Target, a bacterial CoA-binding protein (possibly one domain of it): MVVNKTMKIKKERVAVIGASNKPQRYSYKAIEALVRNGHEAIPFNPALKEVLGINVTNKIEDITGAIDTVTLYVGPDRIAAMAESIAALKPKRIIANPGAESEVMRQTAEKNGIEYIEACTLVMLSTGQF

Starting binder, a 71-residue minibinder: MKKYLYLLLKYSGYYFISYQENKGSENNKKEFEKFLEKFLKKMKENYGLTEEELKEIREIMNKFYENFKKL

Predicted complex (target, then binder):
Amino acid sequence: MVVNKTMKIKKERVAVIGASNKPQRYSYKAIEALVRNGHEAIPFNPALKEVLGINVTNKIEDITGAIDTVTLYVGPDRIAAMAESIAALKPKRIIANPGAESEVMRQTAEKNGIEYIEACTLVMLSTGQF
Amino acid sequence: MKKYLYLLLKYSGYYFISYQENKGSENNKKEFEKFLEKFLKKMKENYGLTEEELKEIREIMNKFYENFKKL
Repeated sequence: MVVNKTMKIKKERVAVIGASNKPQRYSYKAIEALVRNGHEAIPFNPALKEVLGINVTNKIEDITGAIDTVTLYVGPDRIAAMAESIAALKPKRIIANPGAESEVMRQTAEKNGIEYIEACTLVMLSTGQF
Repeated sequence: MKKYLYLLLKYSGYYFISYQENKGSENNKKEFEKFLEKFLKKMKENYGLTEEELKEIREIMNKFYENFKKL
């Protein structure tokens, strides 16, 4: 048995806004990659029951417990409508994936002391930058 | 280098999406090299980076590209 005492695993609780059960969608791939990298994925979608064996949250206020990262996979108009609810989760950071960039979200995050990053979650995970 | 890192992640994200849309193309490596040289020129102009810093960024971007192939 190899003793692995020098490795630190940084497990995060990650809310995935715009979860999809379609494997070709990047939010599906992101949930898969988050789990593969030792994180807890908390998928959110108002109309989806399950993805990759994980129950999907349908109301953002039903997300309980501390959220380390919110990763956004919905369009900027929907993000703008949800910006205060997303900030109310009090994450340490918000990642706006390509196509999800929102000035409203950026300003709301800044107002609440939340780091706002425009980046691809899949790239961050695959390169060790998550 | 944190400022440069977020710029790298942002532009790599958009390149990753383009790569996935064209997966299997014979020109992917050549197109990446074109993107990389334009990106490095912009970084040098905007931040006044040394040749050593540009070499470091090139190595990082090449690593990103190789990881894109695994996704």

The binder meets the target on a patch built from several pieces. Y26 and K29 sit on one helix, and L122, V123, M124, S126 and T127 on another. Strand residues E115, I117 and E118 lie nearby, and loops add P98, G99, E101, A119, C120, G128 and Q129. The patch is therefore mixed: greasy in places, acidic at E101, E115 and E118, and polar towards the target's C-terminal end.

The binder's first helix does most of the work. L9 touches M124 and Q129, K10 forms a salt bridge with E118, Y14 hydrogen-bonds to E101, and F16 and I17 pack around Y26. Further along the chain, F64 and N67 on the third helix reach T127 and S126.

Everything here is computed, not measured: the structures are models, and the effect of each sequence change is inferred from how a structure prediction model rates the interface. Each mutant below is compared with the baseline, the best design so far.

## Trial 1: L9->N

This mutant's predicted affinity for the target is lower than the baseline's. L9 sits on the binder's first helix, where its side chain packs against M124 and Q129. With N9, the model no longer places the side chain with confidence. Asparagine is smaller and polar, so it is probably a poor substitute for leucine's greasy contact with M124. The baseline keeps L9.

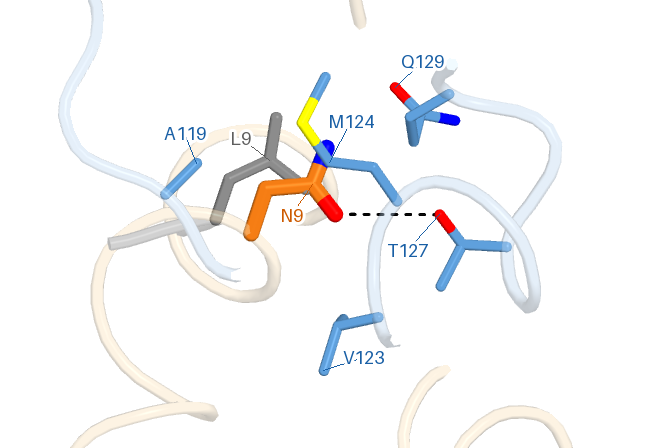
L9->N in close-up, with the old side chain in gray, the new one in orange and target residues A119, V123, M124, T127 and Q129 in blue. Dashes in these pictures mark polar contacts in a single prediction; the text goes by what most predictions agree on, which may be fewer bonds.

## Trial 2: F64->Q

As far as binding the target goes, this swap is predicted to be detrimental. F64 is on the binder's third helix and packs on T127. Q64 has no reliable position in the model, so that contact can't be counted on. A likely reason is that glutamine gives up the broad, nonpolar surface of the aromatic ring. F64 stays.

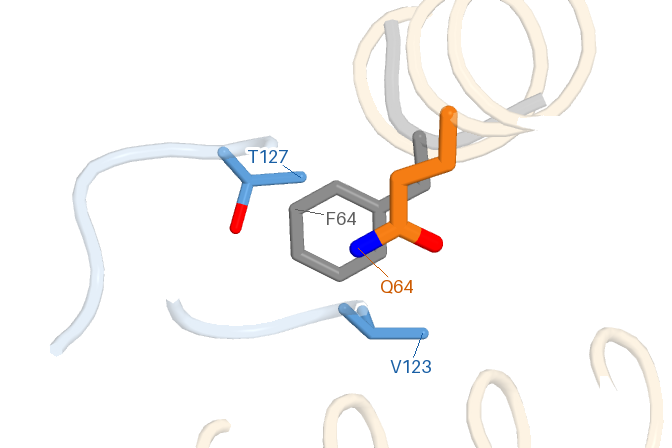
F64->Q in close-up, with target residues V123 and T127.

## Trial 3: L5->S

The model expects a large improvement over the baseline. L5 lies in the loop before the first helix and packs on Q129. S5 makes no lasting contact with the target, but the binder shifts as a whole. M1 now packs on G128, while Y4 packs on Q129 and hydrogen-bonds to it through its own backbone. The shift has costs: Y6 loses its hydrogen bond to E115, L9 its contact with M124, and Y14 its packing on E101. Perhaps the smaller, polar serine lets the start of the chain settle differently. S5 joins the baseline.

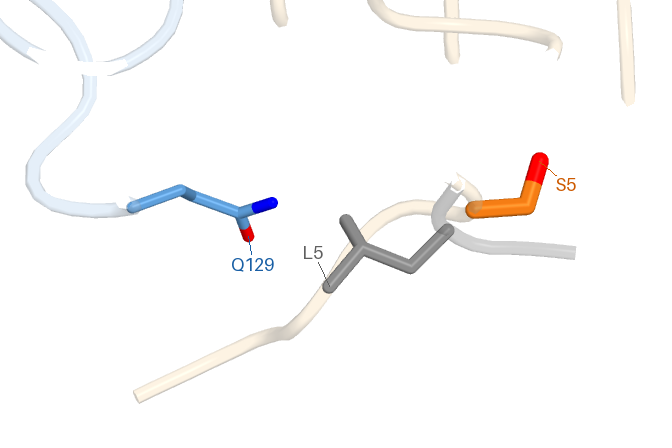
L5->S in close-up, with target residue Q129.

## Trial 4: F16->Y

Predicted affinity is much lower than the baseline's. F16, on the first helix, packs on the target's Y26 and L122. Y16 touches both and adds C120 and V123, so the local contacts look richer. Yet the binder shifts again, and the contacts of M1 and Y4 with G128 and Q129 disappear. Tyrosine differs from phenylalanine only by a hydroxyl, which may be unwelcome in such a greasy spot. F16 remains.

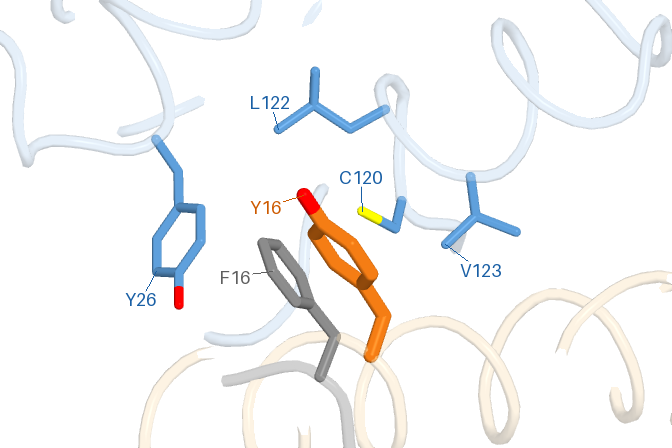
F16->Y in close-up, with target residues Y26, C120, L122 and V123.

## Trial 5: Q20->K

For target binding, this swap is predicted to be beneficial, by a clear margin. Q20 is near the end of the first helix, only just within reach of Y26. K20 ends up close to the target's K29, and two positive charges should repel rather than attract. The contacts therefore don't explain the gain, and it is safer to leave the cause open. K20 joins S5 in the baseline.

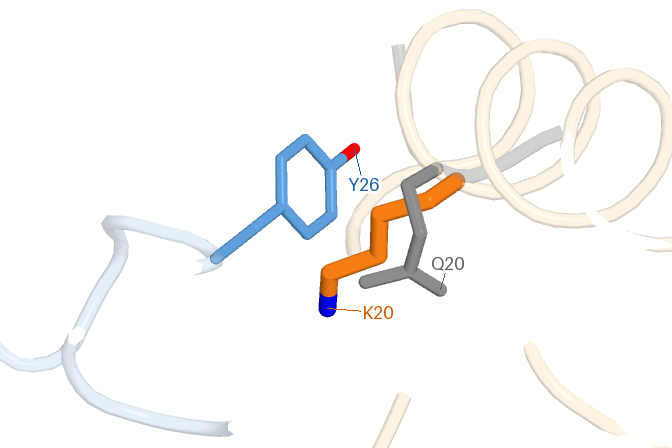
Q20->K in close-up, with target residue Y26.

## Trial 6: N67->K

The prediction is a steep decline from the baseline. N67 sits near the end of the third helix, where its side chain hydrogen-bonds to the backbone of the target's S126. K67 has no dependable placement in the model, and that hydrogen bond goes with it. Lysine is longer and charged, so it probably can't fill the role of the compact amide. N67 stays.

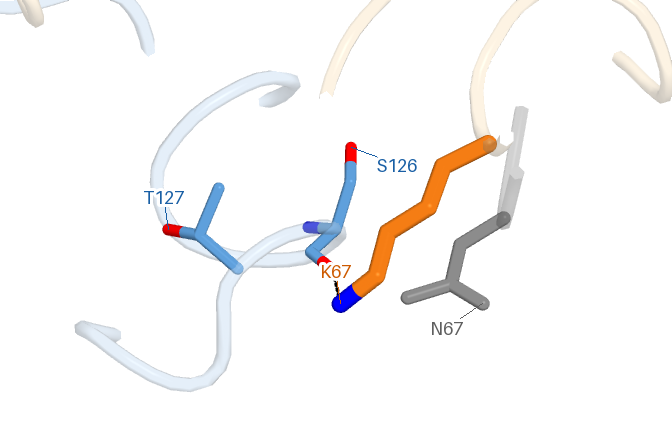
N67->K in close-up, with target residues S126 and T127.

## Trial 7: G13->S

Predicted affinity falls below the baseline's. G13 is on the first helix and only grazes P98, C120 and V123. S13 does more: it packs on A119 and C120 and hydrogen-bonds to C120's backbone. Y6 also regains its hydrogen bond to E115. In exchange, Y14 loses its hydrogen bond to G99's backbone and F16 lets go of L122. Serine's extra bulk may crowd a place where glycine fits closely. G13 is kept.

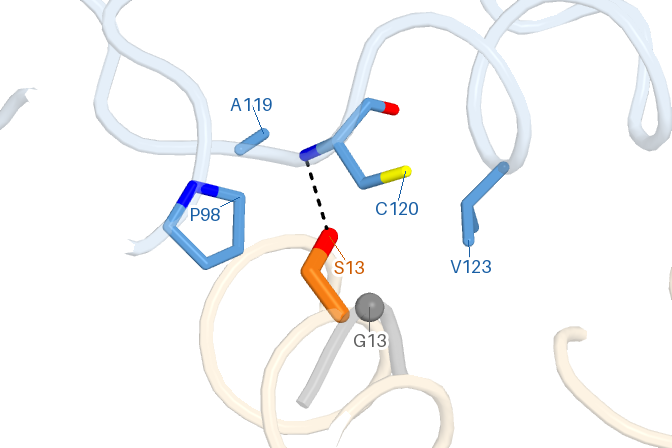
G13->S in close-up, with target residues P98, A119, C120 and V123.

## Trial 8: Y6->R

As far as binding the target goes, this swap is predicted to be strongly detrimental. Y6, at the start of the first helix, packs on I117. R6 still does, and adds a salt bridge with E115, as opposite charges should. Elsewhere, Y14 loses its hydrogen bond to G99's backbone. One possible reading is that the new salt bridge doesn't repay the loss of an aromatic ring beside I117. Y6 stays.

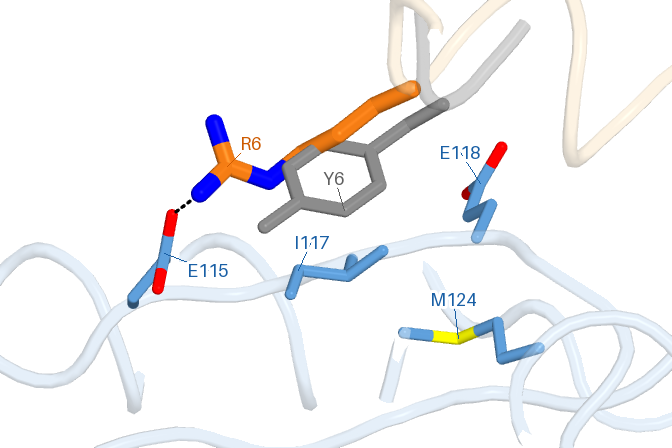
Y6->R in close-up, with target residues E115, I117, E118 and M124.

## Trial 9: F16->Y, again

This swap was first tried before K20 arrived; now it is tested with K20 in place. Once more, the model predicts a large drop from the baseline. Y16 again reaches C120 and V123 as well as Y26 and L122. This time the losses are K2's backbone hydrogen bond to Q129 and Y14's hydrogen bond to G99's backbone. The added hydroxyl remains the plainest suspect, since it is the only chemical change. F16 holds its place.

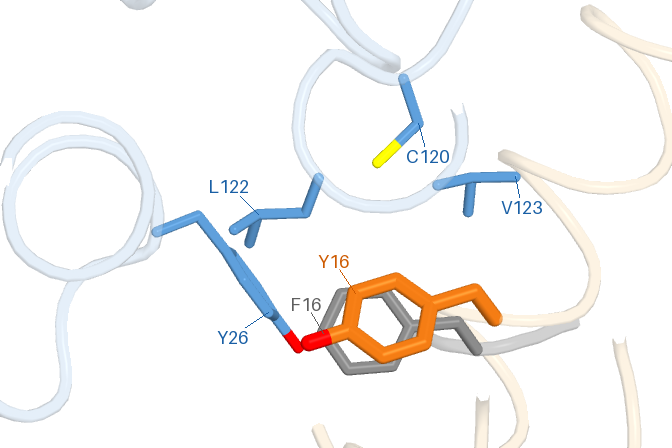
F16->Y in close-up on the K20 background, with target residues Y26, C120, L122 and V123.

## Trial 10: F64->N

Predicted affinity is far lower than the baseline's. In the current baseline, F64 packs on V123 and S126. N64 has no trustworthy position in the model. Like glutamine in the second trial, asparagine is polar and lacks a ring, so it probably can't replace the nonpolar contact with V123. F64 stays.

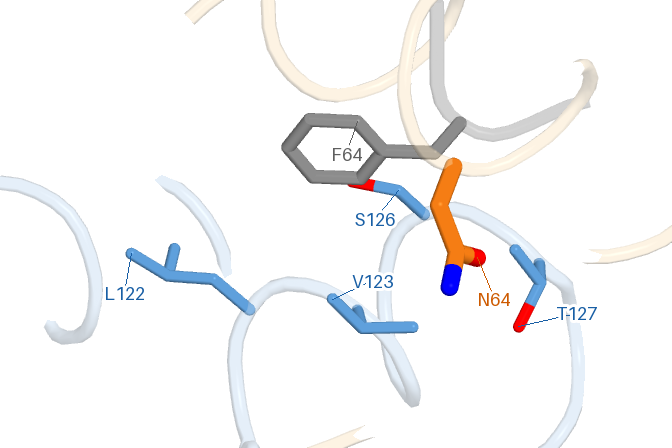
F64->N, laid onto the earlier design's pose, with target residues L122, V123, S126 and T127.

## Trial 11: K63->Y

The swap is predicted to be sharply detrimental to target binding. K63 is on the third helix, next to F64, and packs on T127. Y63 keeps that contact and adds S126. However, N67 loses its hydrogen bond to S126's backbone, and F16 loses L122. The bulky ring may get in N67's way, since both now meet the target at S126. K63 remains.

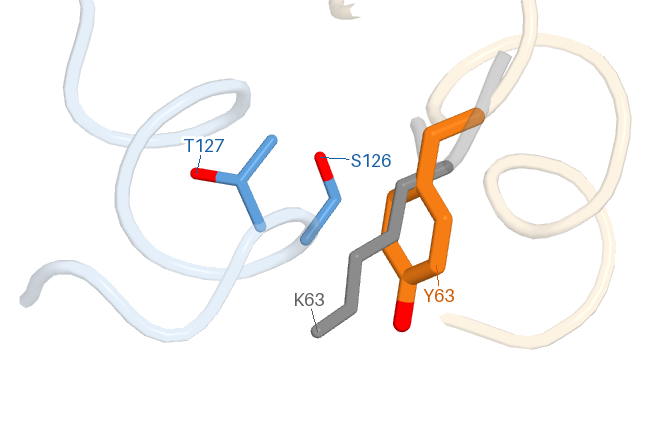
K63->Y in close-up, with target residues S126 and T127.

## Trial 12: L9->D

The computed result is a large decline from the baseline. L9 now packs on Q129 alone. D9 makes no lasting contact, and the whole binder adopts a different pose, so a residue-by-residue comparison says little. Still, aspartate swaps a greasy side chain for a negative charge on a patch that already carries several acidic residues, which is a plausible problem. L9 stays.

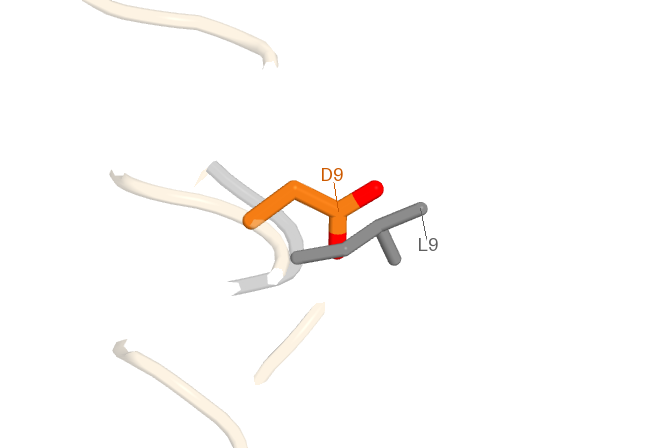
L9->D in close-up, with the old binder laid onto the new pose and no target residue close enough to be drawn.

## Trial 13: K10->Y

Predicted affinity is much lower than the baseline's. K10, on the first helix, packs on E118 and forms a salt bridge with it. Y10 touches more of the target, packing on P98, E101, E118 and A119 and hydrogen-bonding to E101. But tyrosine has no positive charge, so the salt bridge is gone. Y14 also loses its contact with P98 and its hydrogen bond to G99's backbone. K10 is kept.

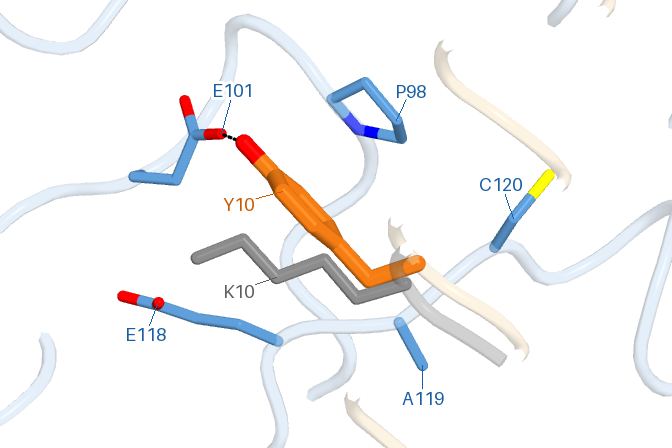
K10->Y in close-up, with target residues P98, E101, E118, A119 and C120.

## Trial 14: E21->F

For binding the target, this swap is predicted to be highly detrimental. E21 is at the far end of the first helix and has only a marginal contact with Y26. An aromatic ring might be expected to stack there, but the model can't place F21 with confidence. With so little contact before or after, the interface doesn't explain the size of the drop. E21 stays.

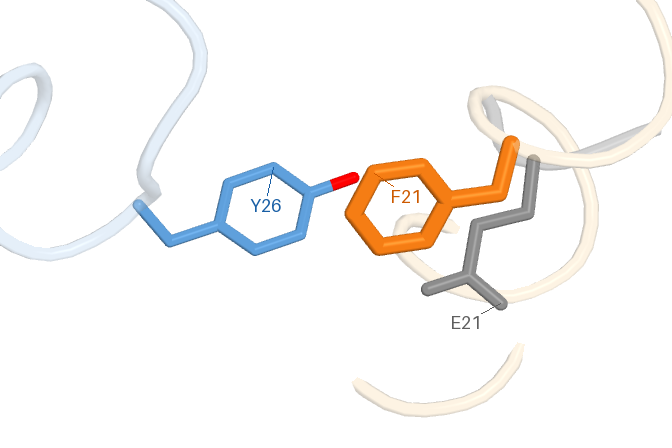
E21->F in close-up, with target residue Y26.

## Trial 15: L9->F

The model predicts a severe decline from the baseline. Unlike N9 and D9, F9 is greasy, yet its side chain has no settled position, and L9's contact with Q129 is no longer assured. Phenylalanine is larger and more rigid than leucine, so size may matter here as well as polarity. L9 remains.

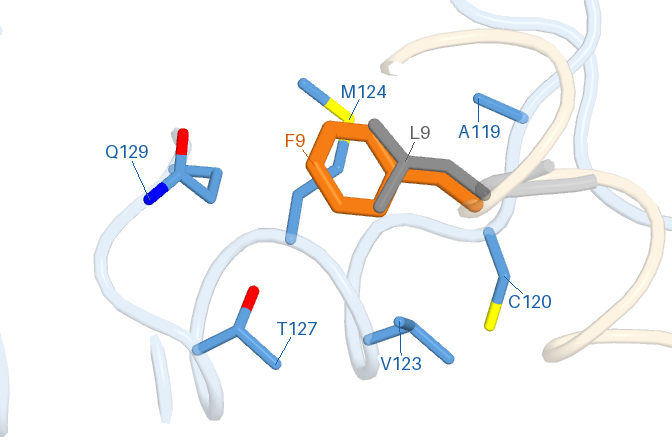
L9->F in close-up, with target residues A119, C120, V123, M124, T127 and Q129.

## Trial 16: I17->M

Predicted affinity is lower than the baseline's, though not drastically. I17, on the first helix, packs on Y26 and P98. M17 packs on the same two residues, and S12 gains a contact with V123. The contact pattern doesn't account for the decline. Methionine's more flexible side chain could be a factor. I17 stays.

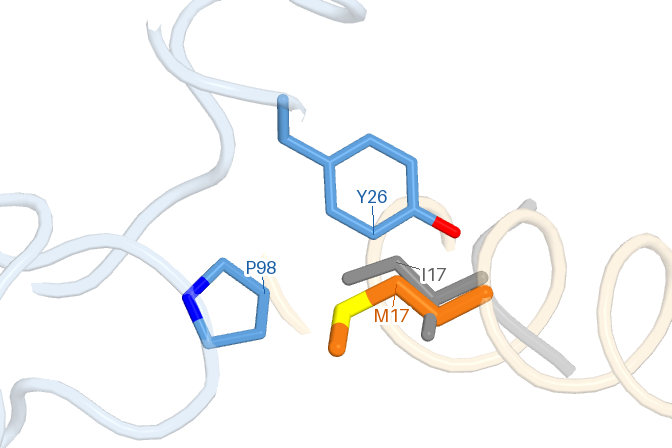
I17->M in close-up, with target residues Y26 and P98.

## Trial 17: K63->N

As far as binding the target goes, this swap is predicted to be very detrimental. K63 packs on T127, while N63 has no reliable position in the model. Asparagine is shorter and uncharged, so it probably reaches T127 less well. K63 stays.

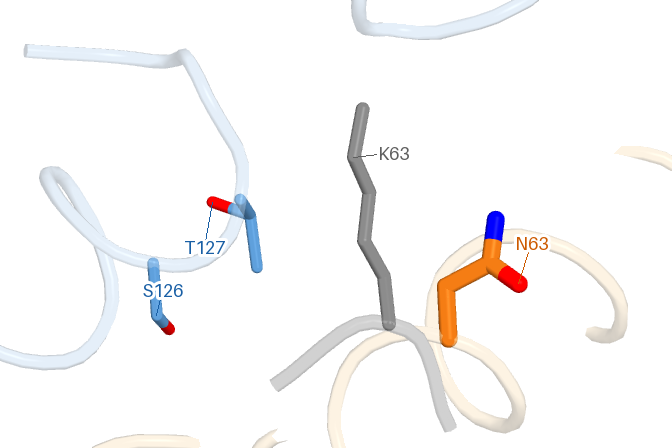
K63->N in close-up, with target residues S126 and T127.

## The final design

The best design carries two swaps, L5->S and Q20->K, and its predicted affinity is far higher than the starting binder's.

Final binder: MKKYSYLLLKYSGYYFISYKENKGSENNKKEFEKFLEKFLKKMKENYGLTEEELKEIREIMNKFYENFKKL

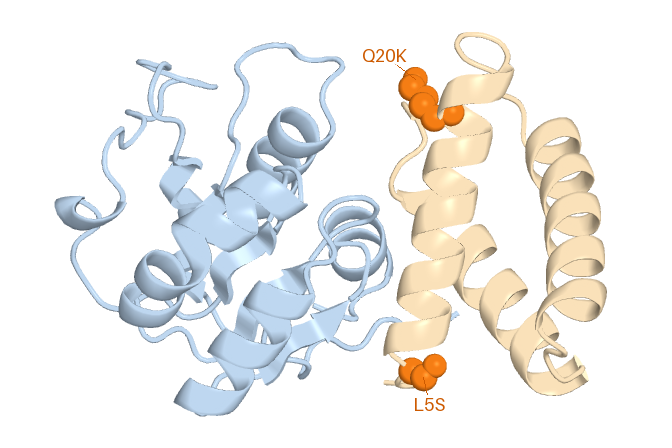
The whole final complex, with the target in pale blue, the binder in pale orange and the side chains that differ from the start as orange spheres.

## What this target wants from a binder

The predictions favor a greasy first helix with a few well-placed polar contacts. F16 should stay phenylalanine beside Y26 and L122, as tyrosine fares badly on two backgrounds. Position 9 favors leucine: polar, acidic and aromatic replacements all do worse. I17 suits Y26 and P98 better than methionine does, and Y6 beside I117 outperforms arginine, even with a salt bridge on offer.

Among the polar contacts, K10 should keep its positive charge for E118. Y14 was never swapped, but its hydrogen bonds to E101 and G99's backbone are part of the final interface. G13 is best left small.

On the third helix, F64 needs its aromatic ring, N67 its compact amide for S126's backbone, and K63 its lysine near T127.

In the opening loop, a small polar residue at position 5 goes with new contacts between the chain's start and G128 and Q129. Lysine at position 20 is also favored, for reasons the contacts don't reveal.

What to avoid is judging a swap by its new contacts alone. Y16, S13, R6, Y63 and Y10 all gain some, and all are predicted to bind less well. Whether any of these designs binds in reality is still unknown.